# Binding a haloacid dehalogenase with a nanobody

The target is a haloacid dehalogenase superfamily protein from Nocardioides (subfamily IA, variant 3, with DD or ED in the third motif).

Target sequence: MTATLAAVLWDMDGTLIDSEPIWIAQQFVLAEQHGATWSTEQGLALVGADMHDTARAMQAVGVDLDSVELVATLERAVIDSLRETVLWRPGARELLSALRQRGIPCAIATTSSHEMAELVASAAPDGAISVVVGSEDVTRTKPSPEPYLRAAELLGVRIEQCVAVEDSPNGLASAVASGAATVAVPNDAVLPEAGAFTTWPTLAGRTVADLAALLG

Starting nanobody, numbered sequentially along the chain: EVQLVESGGGVVQPGRSLRLSCAASGFEIIYNRMHWVRQAPGKGLEWIGNILSEENIYYNPSLKSLVTISRDDSTNTLYLQMNSLRAEDTAIYYCARDLRPGPPFDDLKYFDSWGKGTLVTVSS

This is the structural model for those sequences.
């Protein structure tokens, strides 16, 4: 007996899109603008860190901006880069398209800004992503379940009929805690070996039926 | 090695309250759905409820008014609070882990790890 898949709730960075290279590139640009030296190792060490940690690291090498201004500058630069091209993870666009064809709505639930999520949604197959929940749209970010619960609420669906897709430890904790059926798609972060989620090495070749099967 | 150790059982009088603990090791409960199950003498297993988070807790409807499930992620410990205990609440109480990726399930055959249980006896 297949439960009805009512929605898919997507993490953005590292799950739908490969955004870390864009963040690192803009960290280089910002550091150079301030006469500071930056390295790929420093950028990779910040993967998964909150933006305050990123700001502190960049201030430490000589970027002369306060934390609020530094974060806003990086976010603007990343947004401008995304306007030109979005780097989709393998299989992400195909699965969004298949879900759209089946009339199954999708949302983004991200720790990134609402504006950034809207850009990614606008680049998705038309009508595939109908709701975005960015950092401004919640009171508590991941690992709180709030982003996923909020996404389901805005879509008008029960969380128990949703599948959530994640690539990070904090995101997995958030998705599991929400009660959505949870899929981990590893990227750069080390994930727990086991939990109330299933792991797919990639979205490539995955189907709507694969997602629906997670609901039992 | 995954281990679940229940504690807090014992003999209590009817009408009293009792809190059971389940200490988990070898995994982090924050990523898991954790269950409480009981077995009264001569009876089958009865699912009590489960927890994924403080925002996601499910109870057996027949027990919902009598029990509260909680957890402390920092100590990796699951709790069962039972109130207004009755003789029919006499049972061995188990905690269990469920690795299924989907929504709440009360199908006990899918629980991959079980504690040894703690006996609660309610008698006057």
């Amino acid at each position: 007996m297949t439960a009805t898949l009512a929605a898919v709730l997507w993490d953005m960075d590292g799950t739908l899109i490969d955004s870390e290279p864009i963040w690192i590139a803009q960290q280089f640009v910002l550091a150079e603008q301030h006469g500071a030296t930056w390295s790929t190792e420093q950028g990779l060490a910040l993967v998964g860190a909150d933006m305050h940690d990123t700001a502190r690291a960049m201030q430490a090498v000589g970027v002369d901006l306060d934390s609020v201004e530094l974060v806003a500058t990086l976010e603007r630069a990343v947004i401008d880069s995304l306007r030109e091209t979005v780097l989709w993870r393998p299989g992400a666009r195909e699965l969004l398209s298949a879900l759209r064809q089946r009339g199954i709505p999708c949302a983004i639930a991200t720790t990134s800004s609402h504006e950034m999520a809207e850009l990614v949604a606008s680049a998705a197959p038309d009508g595939a992503i109908s709701v975005v929940v960015g950092s401004e749209d919640v009171t508590r970010t991941k690992p709180s379940p709030e982003p996923y619960l909020r996404a389901a609420e805005l879509l008008g669906v029960r969380i128990e009929q949703c599948v959530a897709v994640e690539d990070s430890p904090n995101g997995l904790a958030s998705a599991v805690a929400s009660g959505a059926a949870t899929v981990a798609v590893p990227n750069d972060a080390v994930l727990p070996e086991a939990g109330a989620f299933t792991t797919w090495p990639t979205l490539a070749g995955r189907t709507v039926a694969d997602l629906a099967a997670l609901l039992g | 090695e995954v281990q679940l150790v229940e504690s807090g059982g014992g003999v209590v009088q009817p009408g009293r309250s009792l809190r059971l603990s389940c200490a988990a090791s070898g995994f982090e409960i924050i990523y898991n759905r954790m269950h409480w199950v009981r077995q009264a003498p001569g009876k089958g297993l009865e699912w009590i409820g489960n927890i994924l988070s403080e925002e996601n807790i499910y109870y057996n409807p027949s027990l919902k008014s009598l029990v509260t499930i909680s957890r402390d992620d920092s100590t990796n410990t699951l709790y069962l609070q039972m109130n207004s205990l009755r003789a029919e609440d006499t049972a061995i109480y188990y905690c269990a882990r469920d690795l299924r990726p989907g929504p709440p399930f009360d199908d006990l055959k899918y629980f991959d790890s079980w504690g040894k249980g703690t006996l609660v006896t309610v008698s006057s």

All structures and binding outcomes here are computed predictions, with no measurements behind them.

## The CDR2 and CDR3 contacts

Mutant 1. With the starting nanobody as the reference, is swapping its asparagine 56 to valine likely to harm binding?

Prediction: Yes, it is likely very harmful. In the reference, Asn56 of CDR2 hydrogen bonds to the backbone of target Ser178. Valine has no polar side-chain group to make that bond, and the mutant has no reliable modelled pose. Losing the bond may be the cost, at least in this sequence background.

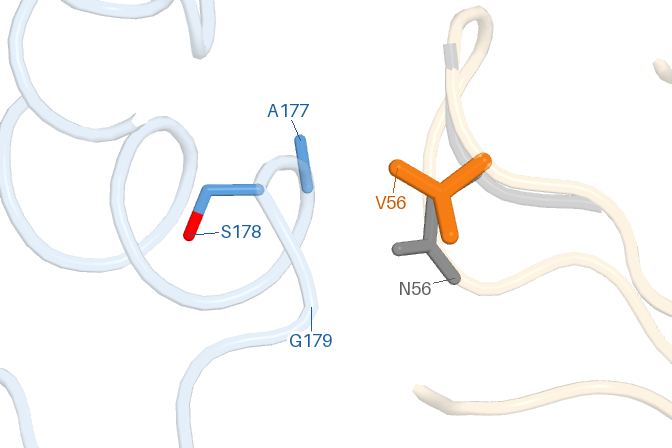
Asparagine 56 to valine, overlaid on the reference pose near target Ala177, Ser178 and Gly179, with the old side chain gray, the new one orange and target residues blue. Dashes in these pictures mark polar contacts in a single prediction; the text goes by what most predictions agree on, which may be fewer bonds.

Mutant 2. Does swapping leucine 52 to methionine, asparagine 56 to serine and arginine 100 to alanine improve recognition of the target?

Prediction: No, modelled recognition worsens sharply. Binder Leu52 in CDR2 only grazes target Val176, Ala177 and Gly179, and Arg100 in CDR3 grazes target Ala196. Serine is shorter than asparagine and might not reach the backbone of target Ser178. The mutant cannot be placed with confidence, however, and no single swap can be blamed.

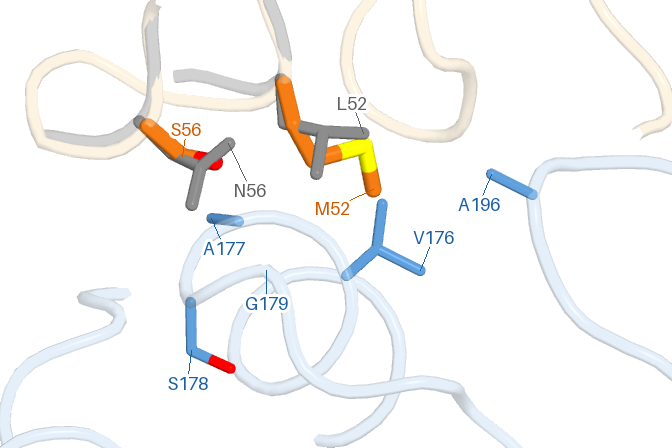
Asparagine 56 to serine and leucine 52 to methionine, overlaid on the reference pose near target Val176 through Gly179.

Mutant 3. True or false: with proline 101 to valine, glycine 102 to methionine and proline 104 to tyrosine, the nanobody is expected to bind less well than the reference.

Prediction: True, it is expected to bind far less well. Binder Pro101 makes a backbone-to-backbone hydrogen bond with target Thr182 and rests against Phe197, Thr198 and Leu214. Binder Gly102 brushes target Ala181 and Leu214, while Pro104 has no lasting contact. Proline restricts a backbone and glycine permits tight turns, so these swaps may reshape CDR3, which would explain why no clear pose emerges.

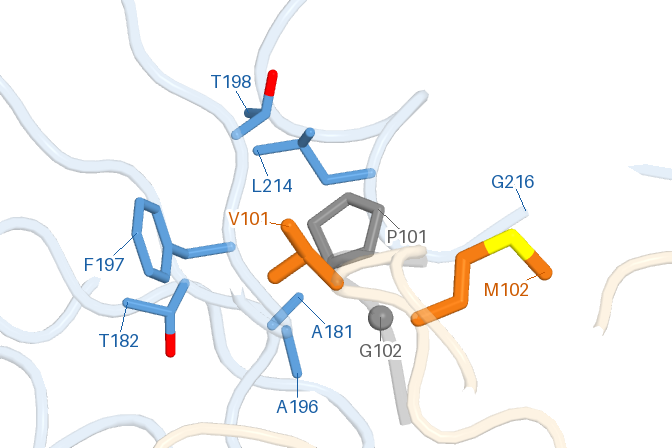
Proline 101 to valine and glycine 102 to methionine, overlaid on the reference pose near target Ala181, Thr182, Phe197, Thr198 and Leu214.

Mutant 4. What is the expected outcome of tyrosine 58 to phenylalanine, arginine 100 to serine and proline 101 to aspartate?

Prediction: Probably much diminished binding, with no dependable pose. Binder Tyr58 in CDR2 lies against target Glu160 and hydrogen bonds to it, and phenylalanine lacks the hydroxyl for such a bond. Aspartate brings a charge to where proline meets the nonpolar target residues Phe197 and Leu214. Either could hurt, as could the loss of binder Arg100.

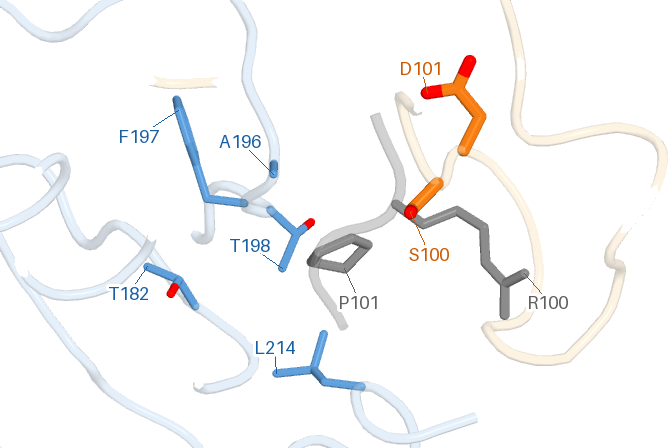
Proline 101 to aspartate and arginine 100 to serine, overlaid on the reference pose near target Thr182, Ala196, Phe197 and Leu214.

Mutant 5. What would you expect from glutamate 28 to isoleucine, asparagine 56 to valine and leucine 99 to threonine?

Prediction: Expect stronger binding, probably. Binder Val56 trades asparagine's hydrogen bond for packing against target Pro145, Leu149 and Ser178, a partly nonpolar patch that plausibly suits it. In CDR3, Leu99 packs against target Ala194 and Gly195, whereas the smaller Thr99 only skims Gly195, Ala196 and Phe197. Position 28 in CDR1 has no stable contact before or after.

Valine 56 alone fares badly in mutant 1, so its effect appears to depend on one or both companion swaps, though the contacts do not show how. All three carry forward in the new reference.

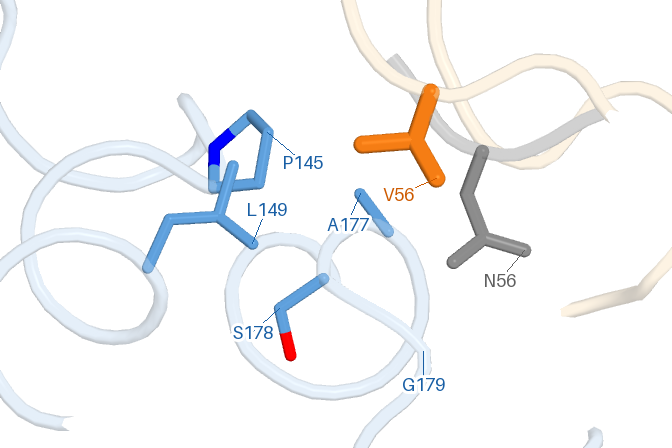
Asparagine 56 to valine, with target Pro145, Leu149 and Ala177 through Gly179.

Mutant 6. Is combining serine 53 to isoleucine, valine 56 to tryptophan and proline 101 to threonine likely to harm binding?

Prediction: Yes, it is likely very harmful, and no convincing complex forms in the model. Binder Ser53 sits against target Pro145 and Ala177, and binder Val56 shares Pro145, so larger side chains may crowd CDR2. Threonine also removes the proline ring that meets target Phe197, Thr198 and Leu214. These effects cannot be separated.

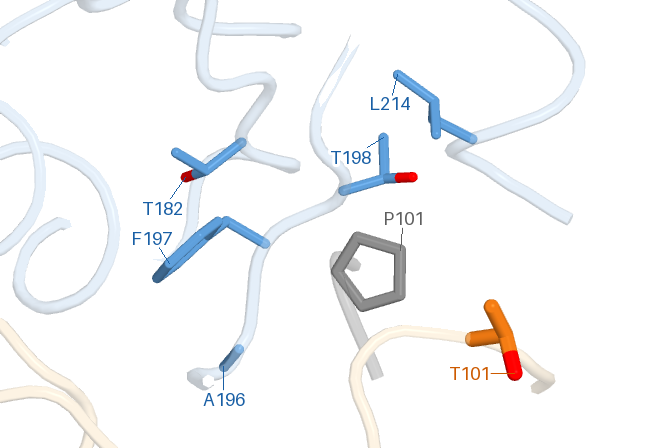
Proline 101 to threonine, overlaid on the reference pose near target Thr182, Phe197, Thr198 and Leu214.

## CDR1 and the neighbouring loops

Mutant 7. Do tyrosine 31 to glutamate, glutamate 55 to isoleucine and proline 103 to tryptophan improve recognition?

Prediction: No, predicted recognition is far worse and the pose is uncertain. Binder Tyr31 in CDR1 nestles among target Pro169, Leu172, Ala173 and Pro192, with a backbone hydrogen bond to Ala196. This nonpolar surface probably suits a ring better than a carboxylate. Isoleucine cannot keep binder Glu55's salt bridge to target Arg140 or hydrogen bond to Ser144, although it removes a like charge near target Glu146. Tryptophan adds bulk where binder Pro103 meets target Leu215. Any of these could contribute.

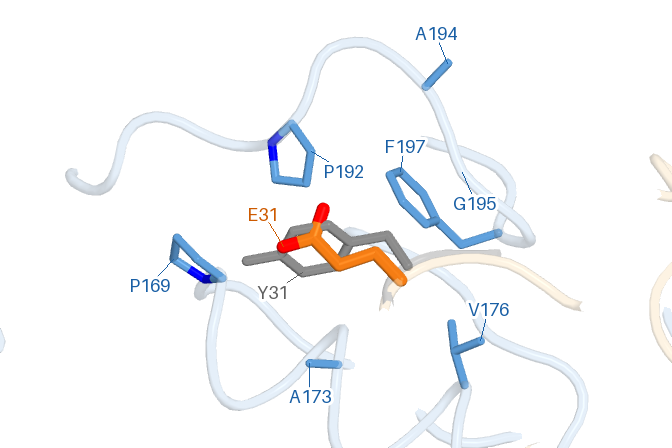
Tyrosine 31 to glutamate, overlaid on the reference pose near target Pro169, Ala173, Val176 and Pro192.

Mutant 8. True or false: tyrosine 31 to arginine, serine 53 to threonine and tyrosine 58 to phenylalanine weaken predicted binding relative to the reference.

Prediction: True, predicted binding is far weaker, with no trustworthy pose. Arginine puts a positive charge by the nonpolar patch around target Leu172. Threonine adds a methyl group near target Pro145 and Ala177, and phenylalanine forfeits the hydrogen bond to target Glu160. Charge of either sign may be unwelcome at binder position 31, but neither mutant isolates it.

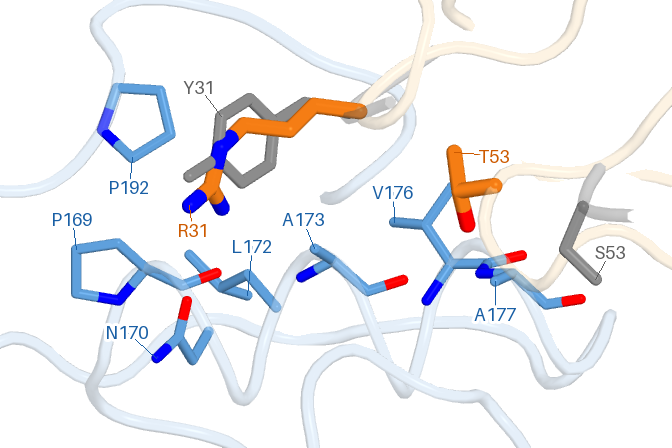
Tyrosine 31 to arginine and serine 53 to threonine, overlaid on the reference pose near target Pro169, Leu172, Ala173, Ala177 and Pro192.

## In and around CDR3

Mutant 9. What is the expected outcome of phenylalanine 105 to threonine?

Prediction: Probably greatly improved binding. Binder Phe105 leans on target Gly179, while Thr105 makes no persistent target contact. Binder Pro104 now takes over Gly179, and binder Pro103 gains packing against target Glu160. Removing the bulky ring may let these prolines settle onto the surface, so that giving up a contact improves the fit of the loop. This mutant becomes the reference.

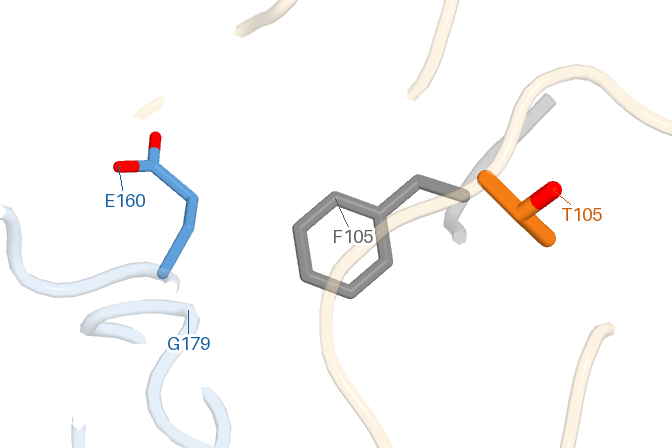
Phenylalanine 105 to threonine, with target Glu160 and Gly179.

Mutant 10. Is proline 104 to leucine likely to harm binding?

Prediction: Yes, severe harm is likely. Binder Pro104 now rests on target Gly179, and with leucine there the model finds no reliable pose. Both residues are nonpolar, which suggests that proline's compact shape or backbone restraint is what matters.

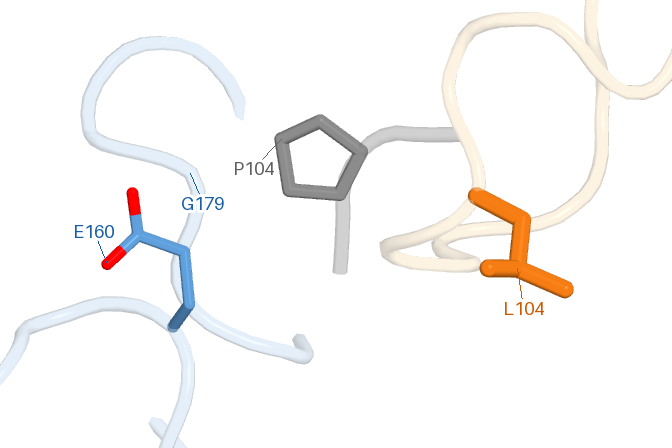
Proline 104 to leucine, overlaid on the reference pose near target Glu160 and Gly179.

Mutant 11. Does threonine 99 to glutamate improve recognition?

Prediction: No, computed recognition worsens greatly and the placement becomes unclear. Binder Thr99 lightly contacts target Gly195, Ala196 and Phe197. None offers a positive charge, so a longer, acidic side chain may lose contact with water without gaining a partner.

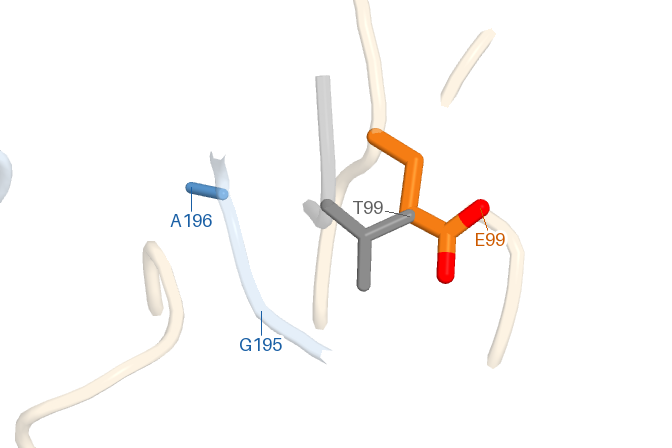
Threonine 99 to glutamate, overlaid on the reference pose near target Gly195 and Ala196.

Mutant 12. True or false: with arginine 100 to serine, predicted binding falls short of the reference.

Prediction: True, predicted binding falls far short. Binder Arg100 only brushes target Ala196, Phe197 and Gly216, and serine keeps no regular contact. Yet the pose shifts: binder Arg33 loses its hydrogen bond to the backbone of target Ala180, binder Glu55 loses its bond to target Ser144, and binder Val56 leaves target Pro145. Arginine may support the binding orientation indirectly, since its own contacts hardly explain so large a loss.

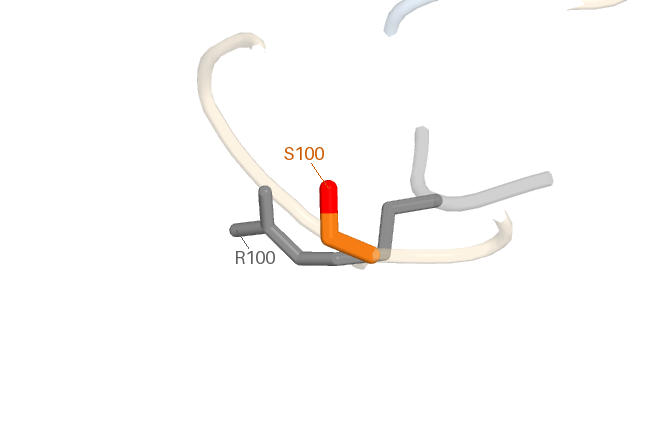
Arginine 100 to serine, with the reference binder laid onto the mutant's pose and no target residue close enough to draw.

Mutant 13. What is the expected outcome of proline 101 to tyrosine?

Prediction: Probably much diminished binding, without a credible pose. This swap isolates binder Pro101, which fits against target Phe197 and Thr198 and pairs its backbone with that of Thr182. Tyrosine could in principle keep a backbone bond, so its bulk or the loss of proline's rigidity is the likelier cause.

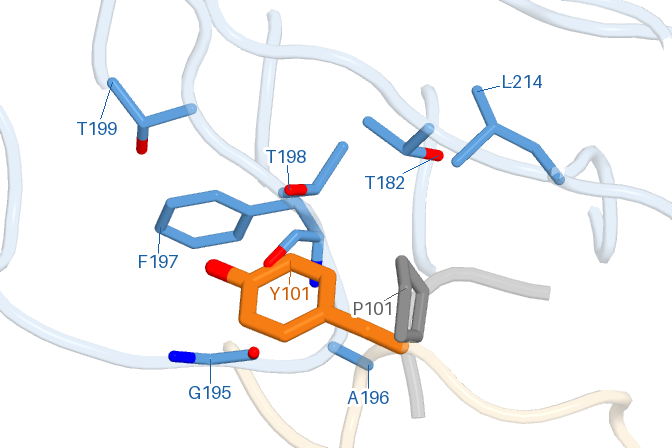
Proline 101 to tyrosine, overlaid on the reference pose near target Thr182, Phe197, Thr198 and Leu214.

Mutant 14. What would you expect from proline 103 to leucine?

Prediction: Expect much weaker binding. Binder Pro103 lies against target Glu160 and Leu215, whereas leucine keeps only Glu160. The lost nonpolar contact, perhaps together with a looser loop, may account for the drop.

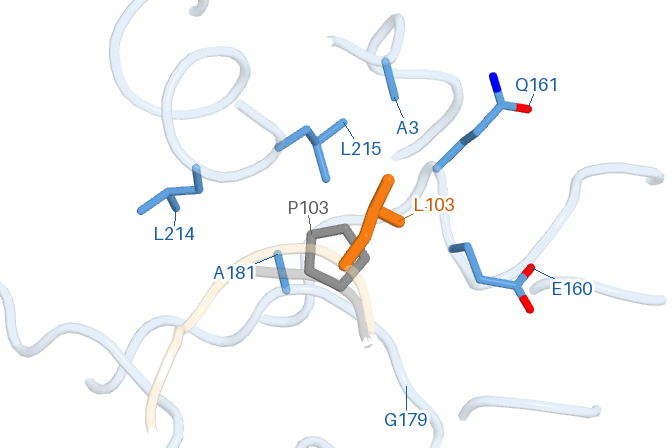
Proline 103 to leucine, with target Glu160, Gly179, Leu214 and Leu215.

Mutant 15. Is proline 103 to histidine likely to harm binding?

Prediction: Yes, it is likely harmful, though less so than leucine. Histidine also loses target Leu215, but packs against Glu160 and Gly179 and hydrogen bonds to the Gly179 backbone. Binder Tyr31 gains a bond to the backbone of target Pro169, and binder Arg33 gains packing and a bond to the backbone at target Val176, while binder Tyr58 loses its bond to target Glu160. The new contacts appear to make up only part of what proline provides.

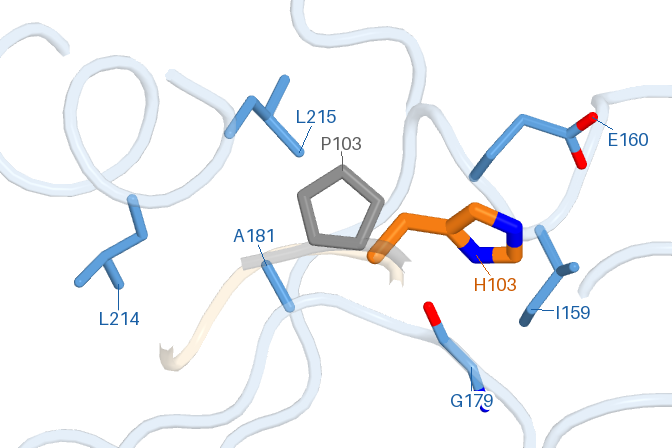
Proline 103 to histidine, with target Ile159, Glu160, Gly179 and Leu215.

Mutant 16. Do asparagine 32 to glutamine, aspartate 98 to arginine and arginine 100 to lysine improve recognition?

Prediction: No, modelled recognition is far worse, with no well-defined pose. Binder Asn32 in CDR1 and Asp98 and Arg100 in CDR3 all make only glancing contacts at and around target Ala196. The charge reversal at 98 could disturb the loop, but such light contacts do not explain the result or single out a swap.

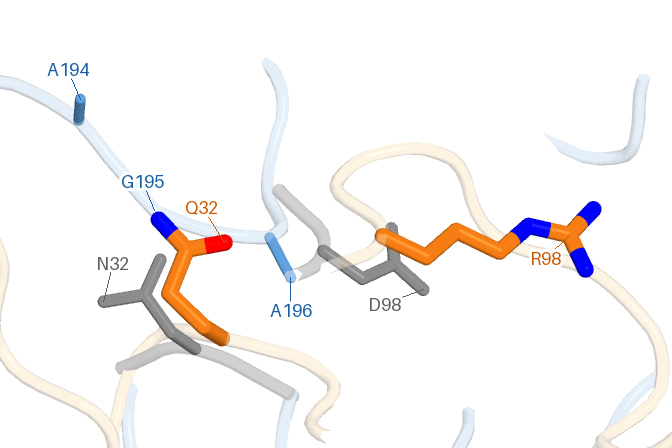
Asparagine 32 to glutamine and aspartate 98 to arginine, with target Ala194, Gly195 and Ala196.

## The whole interface

The best design is mutant 9, predicted to bind far better than the start and modelled with a confident interface. It carries glutamate 28 to isoleucine, asparagine 56 to valine, leucine 99 to threonine and phenylalanine 105 to threonine.

Final sequence: EVQLVESGGGVVQPGRSLRLSCAASGFIIIYNRMHWVRQAPGKGLEWIGNILSEEVIYYNPSLKSLVTISRDDSTNTLYLQMNSLRAEDTAIYYCARDTRPGPPTDDLKYFDSWGKGTLVTVSS

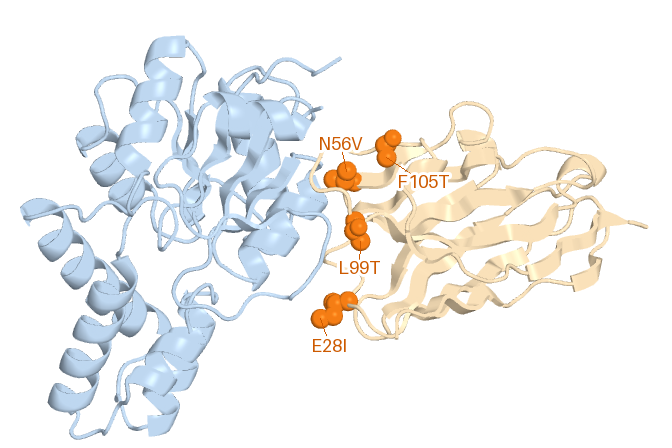
The final complex, with the target pale blue, the binder pale orange and the side chains that differ from the start as orange spheres.

The predictions most clearly favor a proline-rich CDR3: Pro101 against target Thr182, Phe197 and Thr198, Pro103 against target Glu160 and Leu215, and Pro104 on target Gly179. They also favor keeping binder Arg100 and using a small threonine instead of phenylalanine at 105. Binder Val56, against target Pro145, is favored in the company of Ile28 and Thr99 but not as a lone swap.

The preferred model also places nonpolar Ile30 and Leu52 on target Ala173 and Ala177, and aromatic Tyr31 on the patch around target Leu172. Its polar links run from binder Arg33 to the target Ala180 backbone, from binder Glu55 to target Arg140 and Ser144, and from binder Tyr58 to target Glu160. None of these binder positions is tested alone.

The predictions argue against replacing the CDR3 prolines with larger residues, putting glutamate at 99 or shortening Arg100 to serine. Less certainly, they disfavor charge at binder position 31 and extra bulk at 53 and 56.